Editing an antibody Fv against an ACT domain-containing protein

The target is an ACT domain-containing protein from Phycisphaerae: MFNIDTCTVYNFHLPDHPGVLLAFANRLRTADIPLKALWAQGKSKVDARIRCIPERDPQFRDFAQSAELELNEEIVVYITAIDSGGEFHKLLERIASANININEMQAVNFGGETGWMIWTDEEQIEPLIESIR

The starting Fv is: VH: EVQLQESGPSLVKPSQTLSLTCSVTGDKLKGQDWSWIRKFPGNKLEYMGYIYNKYNIYYHPSLKSRISITRDTSKNQYYLQLNSVTTEDTATYYCARLGLDYWGQGTSVTVSS VL: DIVLTQSPATLSVTPGDSVSLSCRASQSVSQFLHWYQQKSHESPRLLIKYASESMSGIPSRFSGSGSGTDFTLSINSVETEDFGMYFCQQSFDDPSTFGGGTKLEIK

Backbone model:
Amino acid sequence: MFNIDTCTVYNFHLPDHPGVLLAFANRLRTADIPLKALWAQGKSKVDARIRCIPERDPQFRDFAQSAELELNEEIVVYITAIDSGGEFHKLLERIASANININEMQAVNFGGETGWMIWTDEEQIEPLIESIR
Amino acid sequence: EVQLQESGPSLVKPSQTLSLTCSVTGDKLKGQDWSWIRKFPGNKLEYMGYIYNKYNIYYHPSLKSRISITRDTSKNQYYLQLNSVTTEDTATYYCARLGLDYWGQGTSVTVSS
Amino acid sequence: DIVLTQSPATLSVTPGDSVSLSCRASQSVSQFLHWYQQKSHESPRLLIKYASESMSGIPSRFSGSGSGTDFTLSINSVETEDFGMYFCQQSFDDPSTFGGGTKLEIK
């Protein structure tokens, strides 16, 4: 029912002014580095937090090194299912029963399949995976 | 200067497990990608896989059922394990940093009875 | 799997000649094409990454060009130390693959 994997979310900071995200996107396009996901959050007029999931991690890591980005990494448990109803509740029941603390969760549904990304403490990653198996 | 050195047996019998160690000096394993590549007789190169950390590992699809790549950051070593070898696994095995800018010297492994 | 076809298989030259080595991909690899030199009894050495970016310490007589499916490694005025095998490698898509190599030898 549930498909479970892990992925890495890469964090870094860029100056937060008009055109910075476009400039970053142009650098990615020039390097032919596709992303699966991108989050951008303005922290102030001078600082923005960028989080992304690349299609191919080594390509992105090499790009980031060349671009001198200071990456921070978060391991995220990624779960997918065809959610016709009740799958999210079932997922939460398993997590709660395993006494796992969810630090952050994001869910996206495309065409009847839902993906959940769950952030937890590093020591709880394996227990989280086992609770859903 | 980054240096890599392969170690392990030069002869392995068919159906056994090939185990190799790559010792790295001049760089820390953490934060970098570390690869295994092999060169068959006849100069054919094959990219076997890489490890970045416990959760970010890649294996060549043809090897996926019998390959394992692991690391020990406290020893600054990473490892190749290839199960159920056949004579077709006879090759020179290289460890390398991903981007393939630093390679080990290579270790010749023969699989025969 | 993306197949890289290198040509010629062998290139016989006199020191001082300028040469071009070809690598063709079965589908586009964008700029994710890298060139290696391997001399007898040595490990491969990365010369050019991303089609045209020379690695530090590589003599300026080596240069790379191309994108997509057609790539060239050029050696301007071959020196005796340049003889050996040359491989291309794509890192665009999994599995990463290597070409069959071009042997550069003395005429």
């Amino acid at each position: 029912m549930f498909n479970i994997d892990t992925c890495t979310v890469y964090n870094f900071h860029l100056p937060d002014h008009p055109g910075v995200l476009l400039a970053f996107a142009n650098r990615l396009r020039t390097a032919d580095i596709p992303l699966k996901a991108l989050w951008a959050q303005g922290k102030s007029k001078v600082d923005a937090r960028i989080r992304c999931i690349p299609e191919r991690d080594p390509q992105f890591r090499d790009f980031a090194q060349s671009a001198e980005l200071e990456l921070n990494e978060e391991i995220v448990v990624y779960i997918t299912a065809i959610d016709s109803g009740g799958e999210f509740h079932k997922l939460l029941e398993r997590i709660a029963s395993a006494n796992i603390n969810i630090n952050e969760m994001q869910a996206v549904n495309f065409g009847g399949e839902t993906g959940w990304m769950i952030w937890t403490d590093e020591e709880q990653i394996e227990p989280l995976i086992e609770s859903i198996r | 200067e980054v240096q890599l050195q392969e170690s392990g047996p030069s002869l392995v019998k068919p159906s056994q497990t090939l185990s190799l160690t790559c010792s790295v000096t001049g760089d820390k394993l953490k934060g970098q990608d570390w690869s295994w590549i092999r060169k068959f007789p006849g100069n054919k190169l094959e990219y076997m896989g890489y490890i970045y950390n416990k959760y970010n590992i890649y294996y060549h699809p043809s090897l996926k059922s019998r390959i394992s790549i692991t690391r020990d950051t406290s020893k600054n070593q990473y490892y190749l394990q290839l199960n159920s070898v056949t004579t077709e696994d006879t090759a020179t095995y290289y460890c390398a940093r991903l981007g393939l800018d630093y390679w080990g010297q290579g270790t010749s492994v023969t699989v025969s009875s | 799997d993306i197949v890289l076809t290198q040509s010629p298989a062998t290139l016989s030259v006199t020191p001082g000649d300028s040469v071009s080595l070809s690598c063709r991909a079965s589908q586009s690899v964008s700029q994710f094409l890298h060139w290696y030199q391997q001399k007898s009894h040595e490990s491969p050495r990365l010369l050019i990454k991303y089609a045209s970016e020379s690695m530090s310490g590589i003599p300026s007589r080596f240069s790379g060009s191309g994108s997509g499916t057609d790539f060239t490694l050029s050696i301007n005025s071959v020196e005796t130390e340049d003889f050996g095998m040359y491989f291309c490698q794509q890192s665009f898509d999994d599995p990463s693959t290597f070409g069959g190599g071009t042997k550069l030898e003395i005429k």

Antibody residues carry a VH or VL prefix and are numbered sequentially along each chain; unprefixed residues are the target's. The site centres on a helix bearing Asp57, Pro58, Gln59, Arg61 and Asp62. Around it lie loop residues Asp32 and Arg56, strand residue Glu73, and a hydrophobic patch at Ile75 and Ile125.

All structures and outcomes here are computed predictions, unverified by measurement. Each mutant is built on, and compared with, the incumbent, the best design so far.

Mutant 1. VH Tyr55→Met replaces a CDR-H2 ring lying against Ile75 and Ile125, and VL Tyr50→Lys replaces a CDR-L2 hydrogen bond partner of Asp62. Under these edits, the interface is predicted to weaken. No reliable pose emerges; flexible chains may fit less well than the rings, but neither edit is isolated.

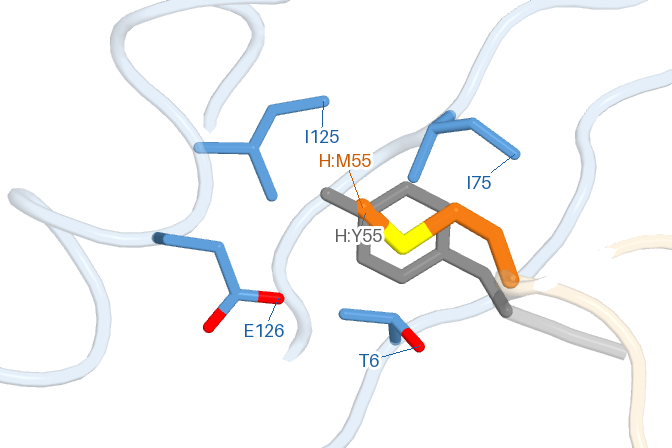
VH Tyr55→Met beside Ile75 and Ile125, with the old side chain gray, the new one orange and target residues blue. Here and below, any dashes link polar atoms that lie close in one sampled model; the description keeps to bonds found in a majority of the models.

Mutant 2. VL Phe32→Leu alters a CDR-L1 contact with Asp32, Ile33 and Gln59, while VL Ser91→Thr alters a CDR-L3 residue whose backbone bonds to Gln59. According to the prediction, this mutant binds worse than the incumbent. Its placement is uncertain, though losing a flat ring or adding a branch could disturb the fit around Gln59.

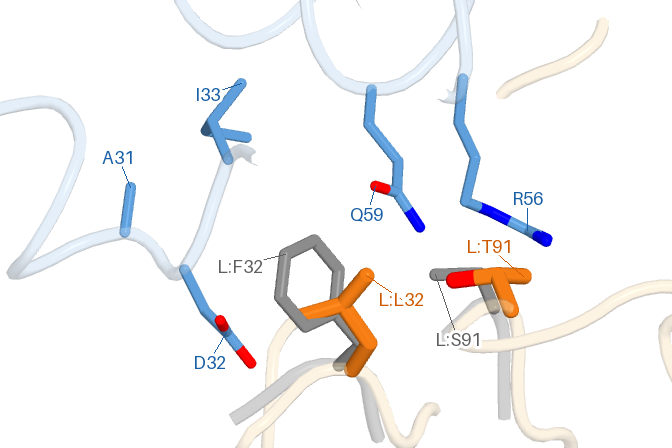
VL Phe32→Leu and VL Ser91→Thr near Asp32, Ile33 and Gln59.

Mutant 3. VH Tyr50→Trp enlarges the CDR-H2 ring resting on Pro58, and VL Ser30→Arg replaces a CDR-L1 hydrogen bond partner of Asp32. The mutant is expected to bind far less avidly than the incumbent. With no dependable pose, crowding by either larger side chain is only a guess.

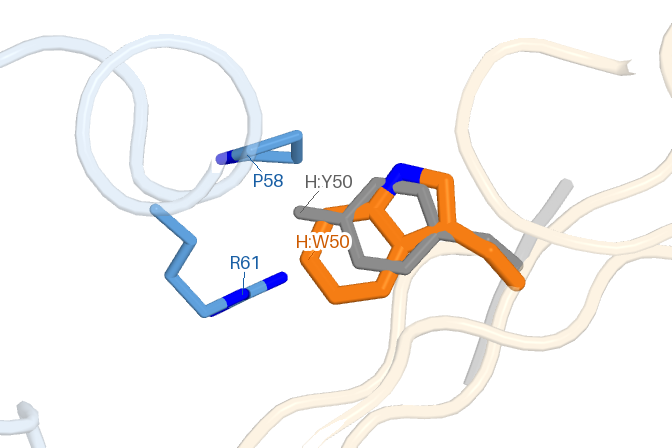
VH Tyr50→Trp beside Pro58 and Arg61.

Mutant 4. VH Tyr55→Met, at the isoleucine patch, is paired with VL Phe32→His, beside Asp32, Ile33 and Gln59. The forecast against the incumbent: far weaker. The complex cannot be modelled confidently, but both edits plausibly sacrifice aromatic packing surface.

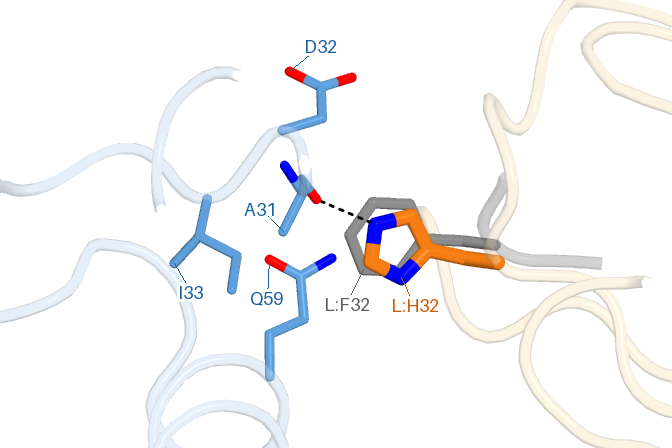
VL Phe32→His near Asp32, Ile33 and Gln59.

Mutant 5. VH Tyr52→His changes a CDR-H2 ring that touches Arg61 and Glu73 and hydrogen-bonds to the latter; VH Gly99→Ser changes a CDR-H3 residue without lasting contacts. Under these edits, the modelled interface becomes stronger, and both enter the incumbent. Histidine keeps tyrosine's contacts and serine adds none, so the contacts leave the gain unexplained.

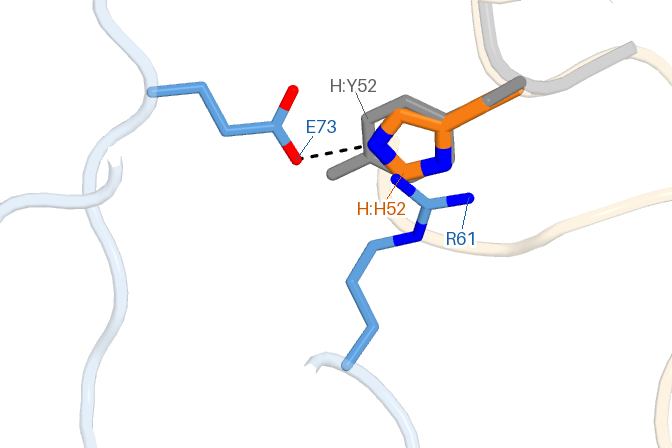
VH Tyr52→His beside Arg61 and Glu73.

Mutant 6. VH Asn56→Glu puts an acid where a CDR-H2 amide hydrogen-bonds to Asp57. According to the prediction, the mutant binds far better, and it becomes the incumbent. Glutamate forms a salt bridge with Arg61, which apparently outweighs repulsion from nearby Asp57. VL Gln31 also gains a hydrogen bond to the Ala31 backbone.

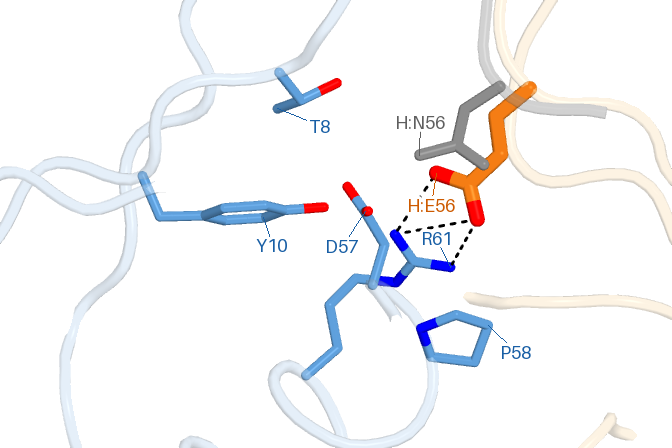
VH Asn56→Glu near Asp57 and Arg61.

Mutant 7. VL Gln31→Lys replaces the CDR-L1 amide bonded to the Thr30 and Ala31 backbone, and VL Asp94→Tyr removes a CDR-L3 salt bridge to Arg56. The mutant is predicted to bind about as well as the incumbent, which stays. Both new residues only graze the target. VL Asp93 also loses its bridge to Arg56, but VL Phe92 now lies against that arginine, perhaps compensating.

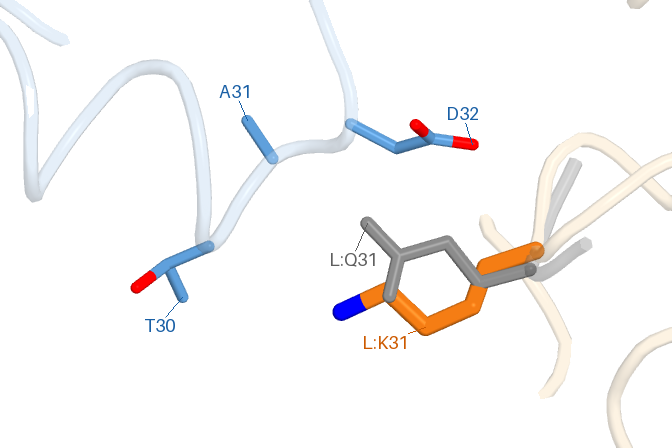
VL Gln31→Lys near Thr30, Ala31 and Asp32.

Mutant 8. VL Asp94→Tyr alone replaces that acidic partner of Arg56. Computed binding versus the incumbent: about equivalent, so the edit is set aside. Tyrosine brushes Pro58 and Gln59, and salt bridges to Arg56 again give way to packing. By comparison, the preceding lysine seems to matter little.

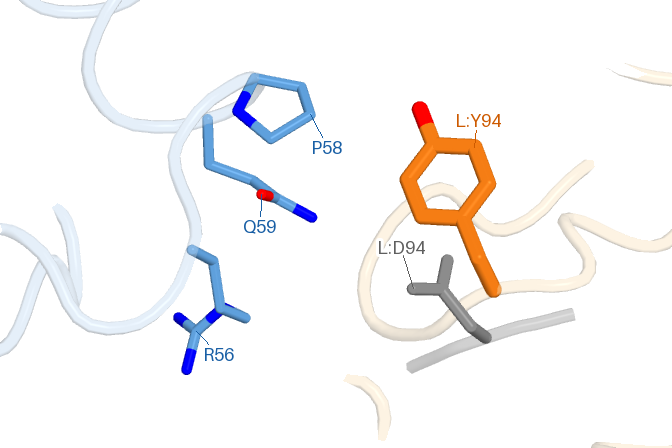
VL Asp94→Tyr near Arg56, Pro58 and Gln59.

Mutant 9. VH His52→Thr removes the ring against Arg61 and Glu73, while VH Tyr55→Phe takes the hydroxyl off the ring at the isoleucine patch. Under these edits, the interface is expected to become far weaker. No trustworthy pose results. Threonine may be too short to reach Glu73, or the hydroxyl may matter.

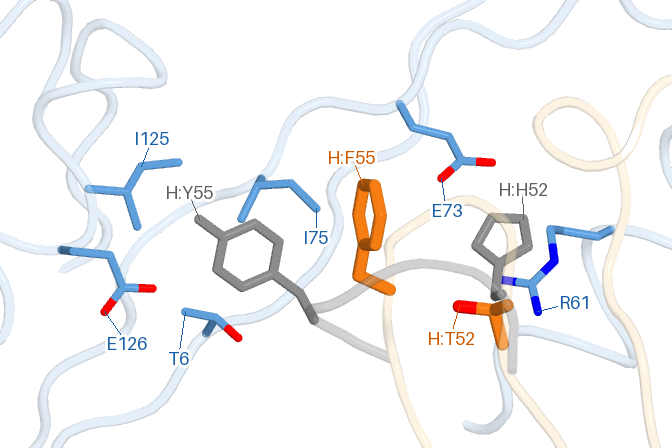
VH His52→Thr and VH Tyr55→Phe laid onto the incumbent's pose, near Arg61, Glu73, Ile75 and Ile125.

Mutant 10. VH His52→Arg puts a long cation in place of the ring touching Arg61 and Glu73. The prediction has it binding far worse than the incumbent. Arginine forms a salt bridge with Glu73 but presses against Arg61, so repulsion and bulk probably cost more than the bridge returns.

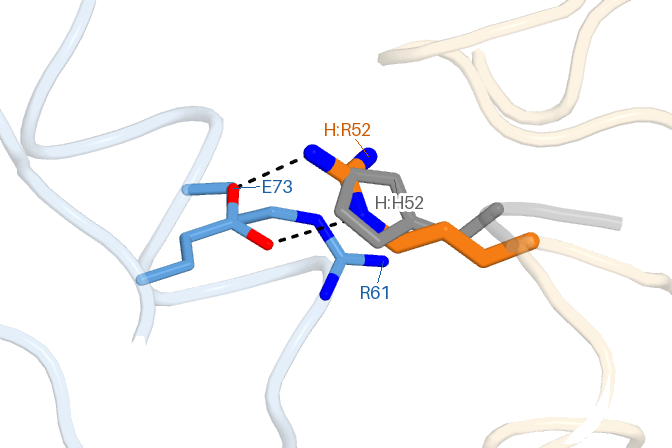
VH His52→Arg beside Arg61 and Glu73.

Mutant 11. VH Leu98→Glu charges a CDR-H3 contact with Pro58, and VL Ser91→Trp enlarges a residue bonded through its backbone to Gln59. The mutant is predicted to bind less avidly than the incumbent. Glutamate leaves Pro58 and sits near like-charged Asp62. Tryptophan keeps the backbone bond, but VL Phe92 loses its hydrogen bonds and VL Asp93 its salt bridge. Repulsion or a disturbed CDR-L3 could be responsible.

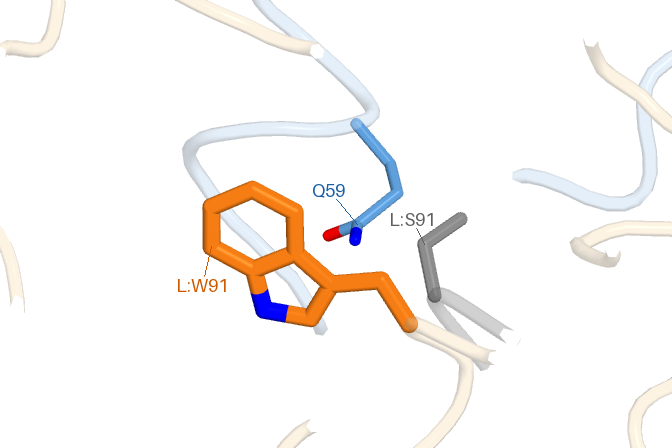
VL Ser91→Trp beside Gln59.

Mutant 12. VH His52→Pro replaces the imidazole that meets Arg61 and Glu73. Predicted binding against the incumbent: far weaker. There is no convincing pose, but proline cannot donate a hydrogen bond to Glu73 and may distort CDR-H2.

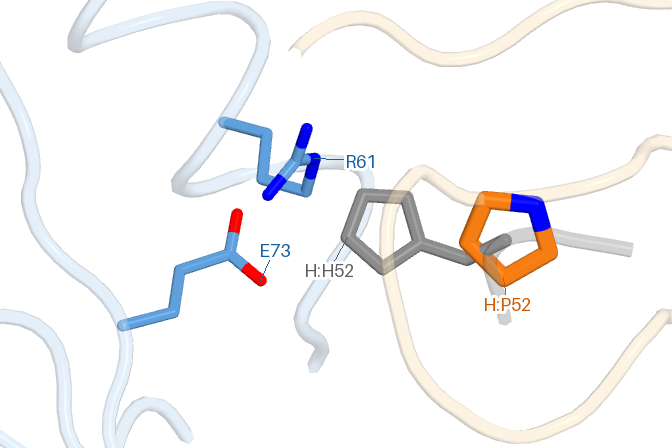
VH His52→Pro beside Arg61 and Glu73.

Mutant 13. VH Glu56→Asn reverts the acid paired with Arg61, and VH Tyr58→Asn changes a CDR-H2 residue with no persistent contact. Under these edits, the computed interface becomes far weaker. VH Asn56 bonds to Asp57 again, while VH Asn58 stays unengaged. The lost salt bridge is the likely cause, given mutant 6, though the second edit may contribute.

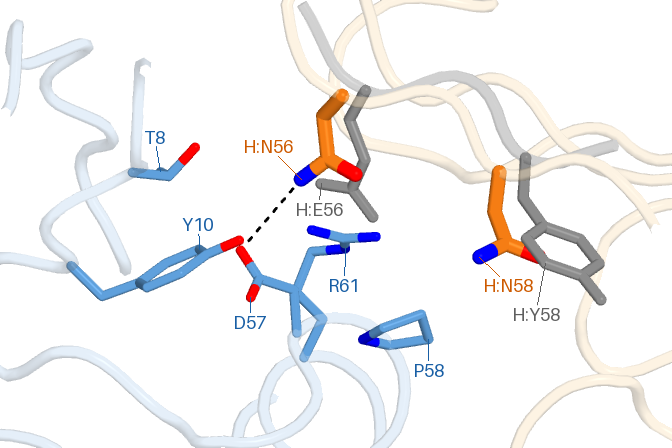
VH Glu56→Asn and VH Tyr58→Asn with Asp57, Pro58 and Arg61.

Mutant 14. VL Asp94→Tyr again removes a bridge to Arg56, now alongside VL Pro95→Val, at a neighbour with no stable target contact. According to the prediction, this mutant binds better, and both edits join the incumbent. Tyrosine lies along Arg56, Asp57 and Pro58, hydrogen-bonding to Asp57 and to the Glu55 and Asp57 backbone. Elsewhere, VH Leu100 meets Gln65 and VL Phe92 leans on Arg56, while VH Leu98 leaves Pro58 and some CDR-L3 backbone bonds lapse. Valine does not engage the target; since tyrosine alone changes little, the valine probably lets the loop seat the ring.

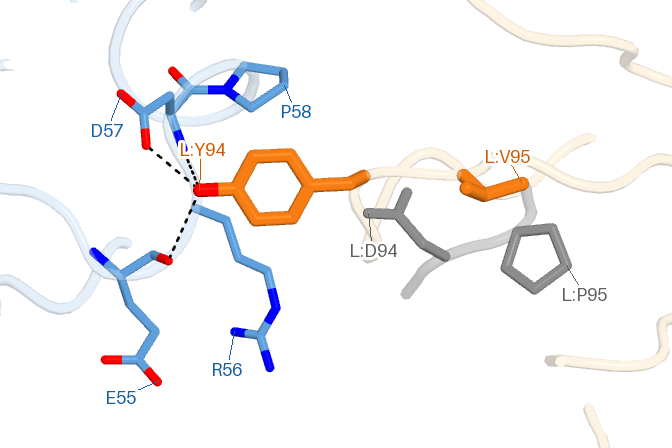
VL Asp94→Tyr and VL Pro95→Val near Glu55 through Pro58, with the old binder laid onto the new pose.

Mutant 15. VH His52→Tyr reverts a residue now hydrogen-bonded to both Arg61 and Glu73, and VL Tyr94→Asp reverts the ring along Arg56 through Pro58. The mutant is expected to bind far less avidly than the incumbent. VH Tyr52 lacks the hydrogen bond to Arg61, and VL Asp94 scarcely reaches Arg56. Both losses may count.

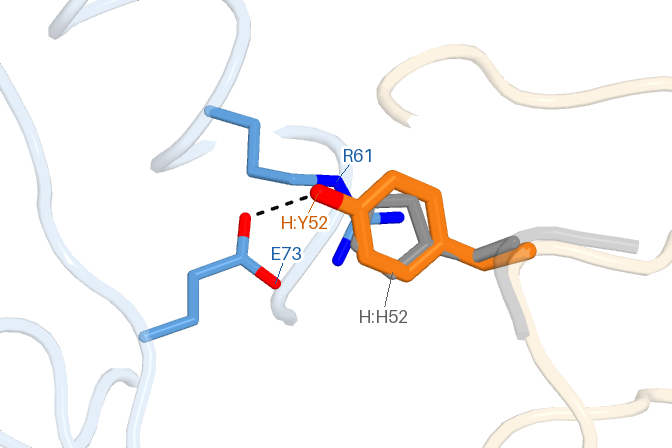
VH His52→Tyr beside Arg61 and Glu73.

Mutant 16. VH Tyr55→Asn shrinks a residue now covering Thr6, Ile75 and Ile125 and bonding to Glu126; VL Tyr94→Ser shrinks the one spanning Glu55 through Pro58. The expectation against the incumbent: far weaker. Neither replacement holds a contact and the pose shifts, suggesting that short polar groups cannot replace these rings.

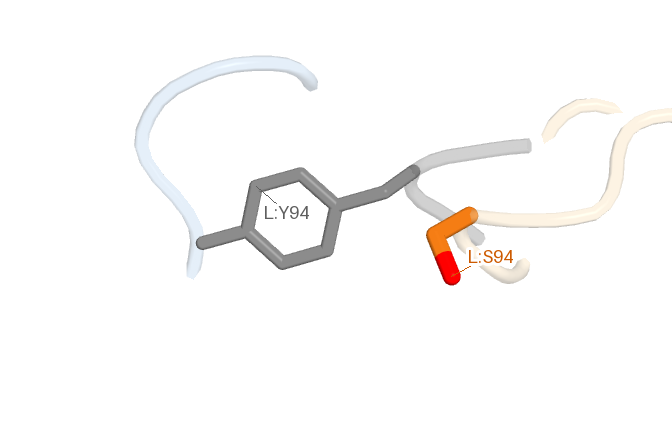
VL Tyr94→Ser, with the old binder laid onto the new pose and no target residue close enough to draw.

The best design is mutant 14, carrying VH Tyr52→His, VH Asn56→Glu, VH Gly99→Ser, VL Asp94→Tyr and VL Pro95→Val. Its interface is confidently modelled, and it is predicted to bind far better than the start.

Its sequence is: VH: EVQLQESGPSLVKPSQTLSLTCSVTGDKLKGQDWSWIRKFPGNKLEYMGYIHNKYEIYYHPSLKSRISITRDTSKNQYYLQLNSVTTEDTATYYCARLSLDYWGQGTSVTVSS VL: DIVLTQSPATLSVTPGDSVSLSCRASQSVSQFLHWYQQKSHESPRLLIKYASESMSGIPSRFSGSGSGTDFTLSINSVETEDFGMYFCQQSFDYVSTFGGGTKLEIK

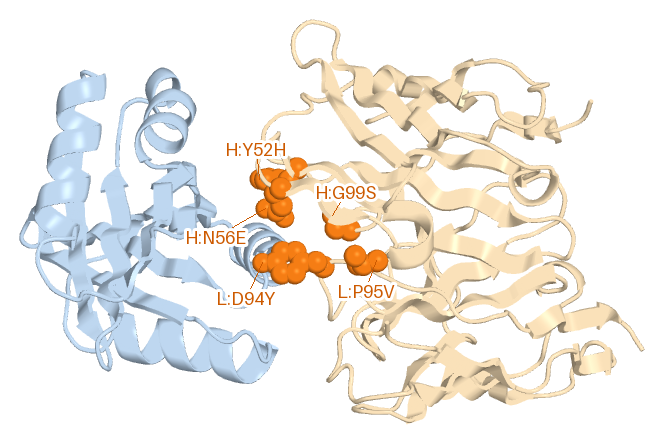
The final complex, with the target pale blue, the binder pale orange and side chains that differ from the start as orange spheres.

The predictions favor surrounding Arg61 with acids, VH Asp33 and VH Glu56, and placing a compact hydrogen-bonding ring, VH His52, against Arg61 and Glu73. They favor tyrosine at VH 55 over the isoleucine patch, and at VL 94 along Glu55 through Pro58 when VL Val95 follows it. The rings of VH Tyr50, VL Phe32 and VL Tyr50 and the small VL Ser30 also seem worth keeping, although that evidence comes from paired edits.

They disfavor arginine or proline at VH 52 and, less certainly, shrinking the contact rings, adding an acid near Asp62 or enlarging VL Ser91. On this mixed-charge surface, any new charge needs weighing against all its neighbours.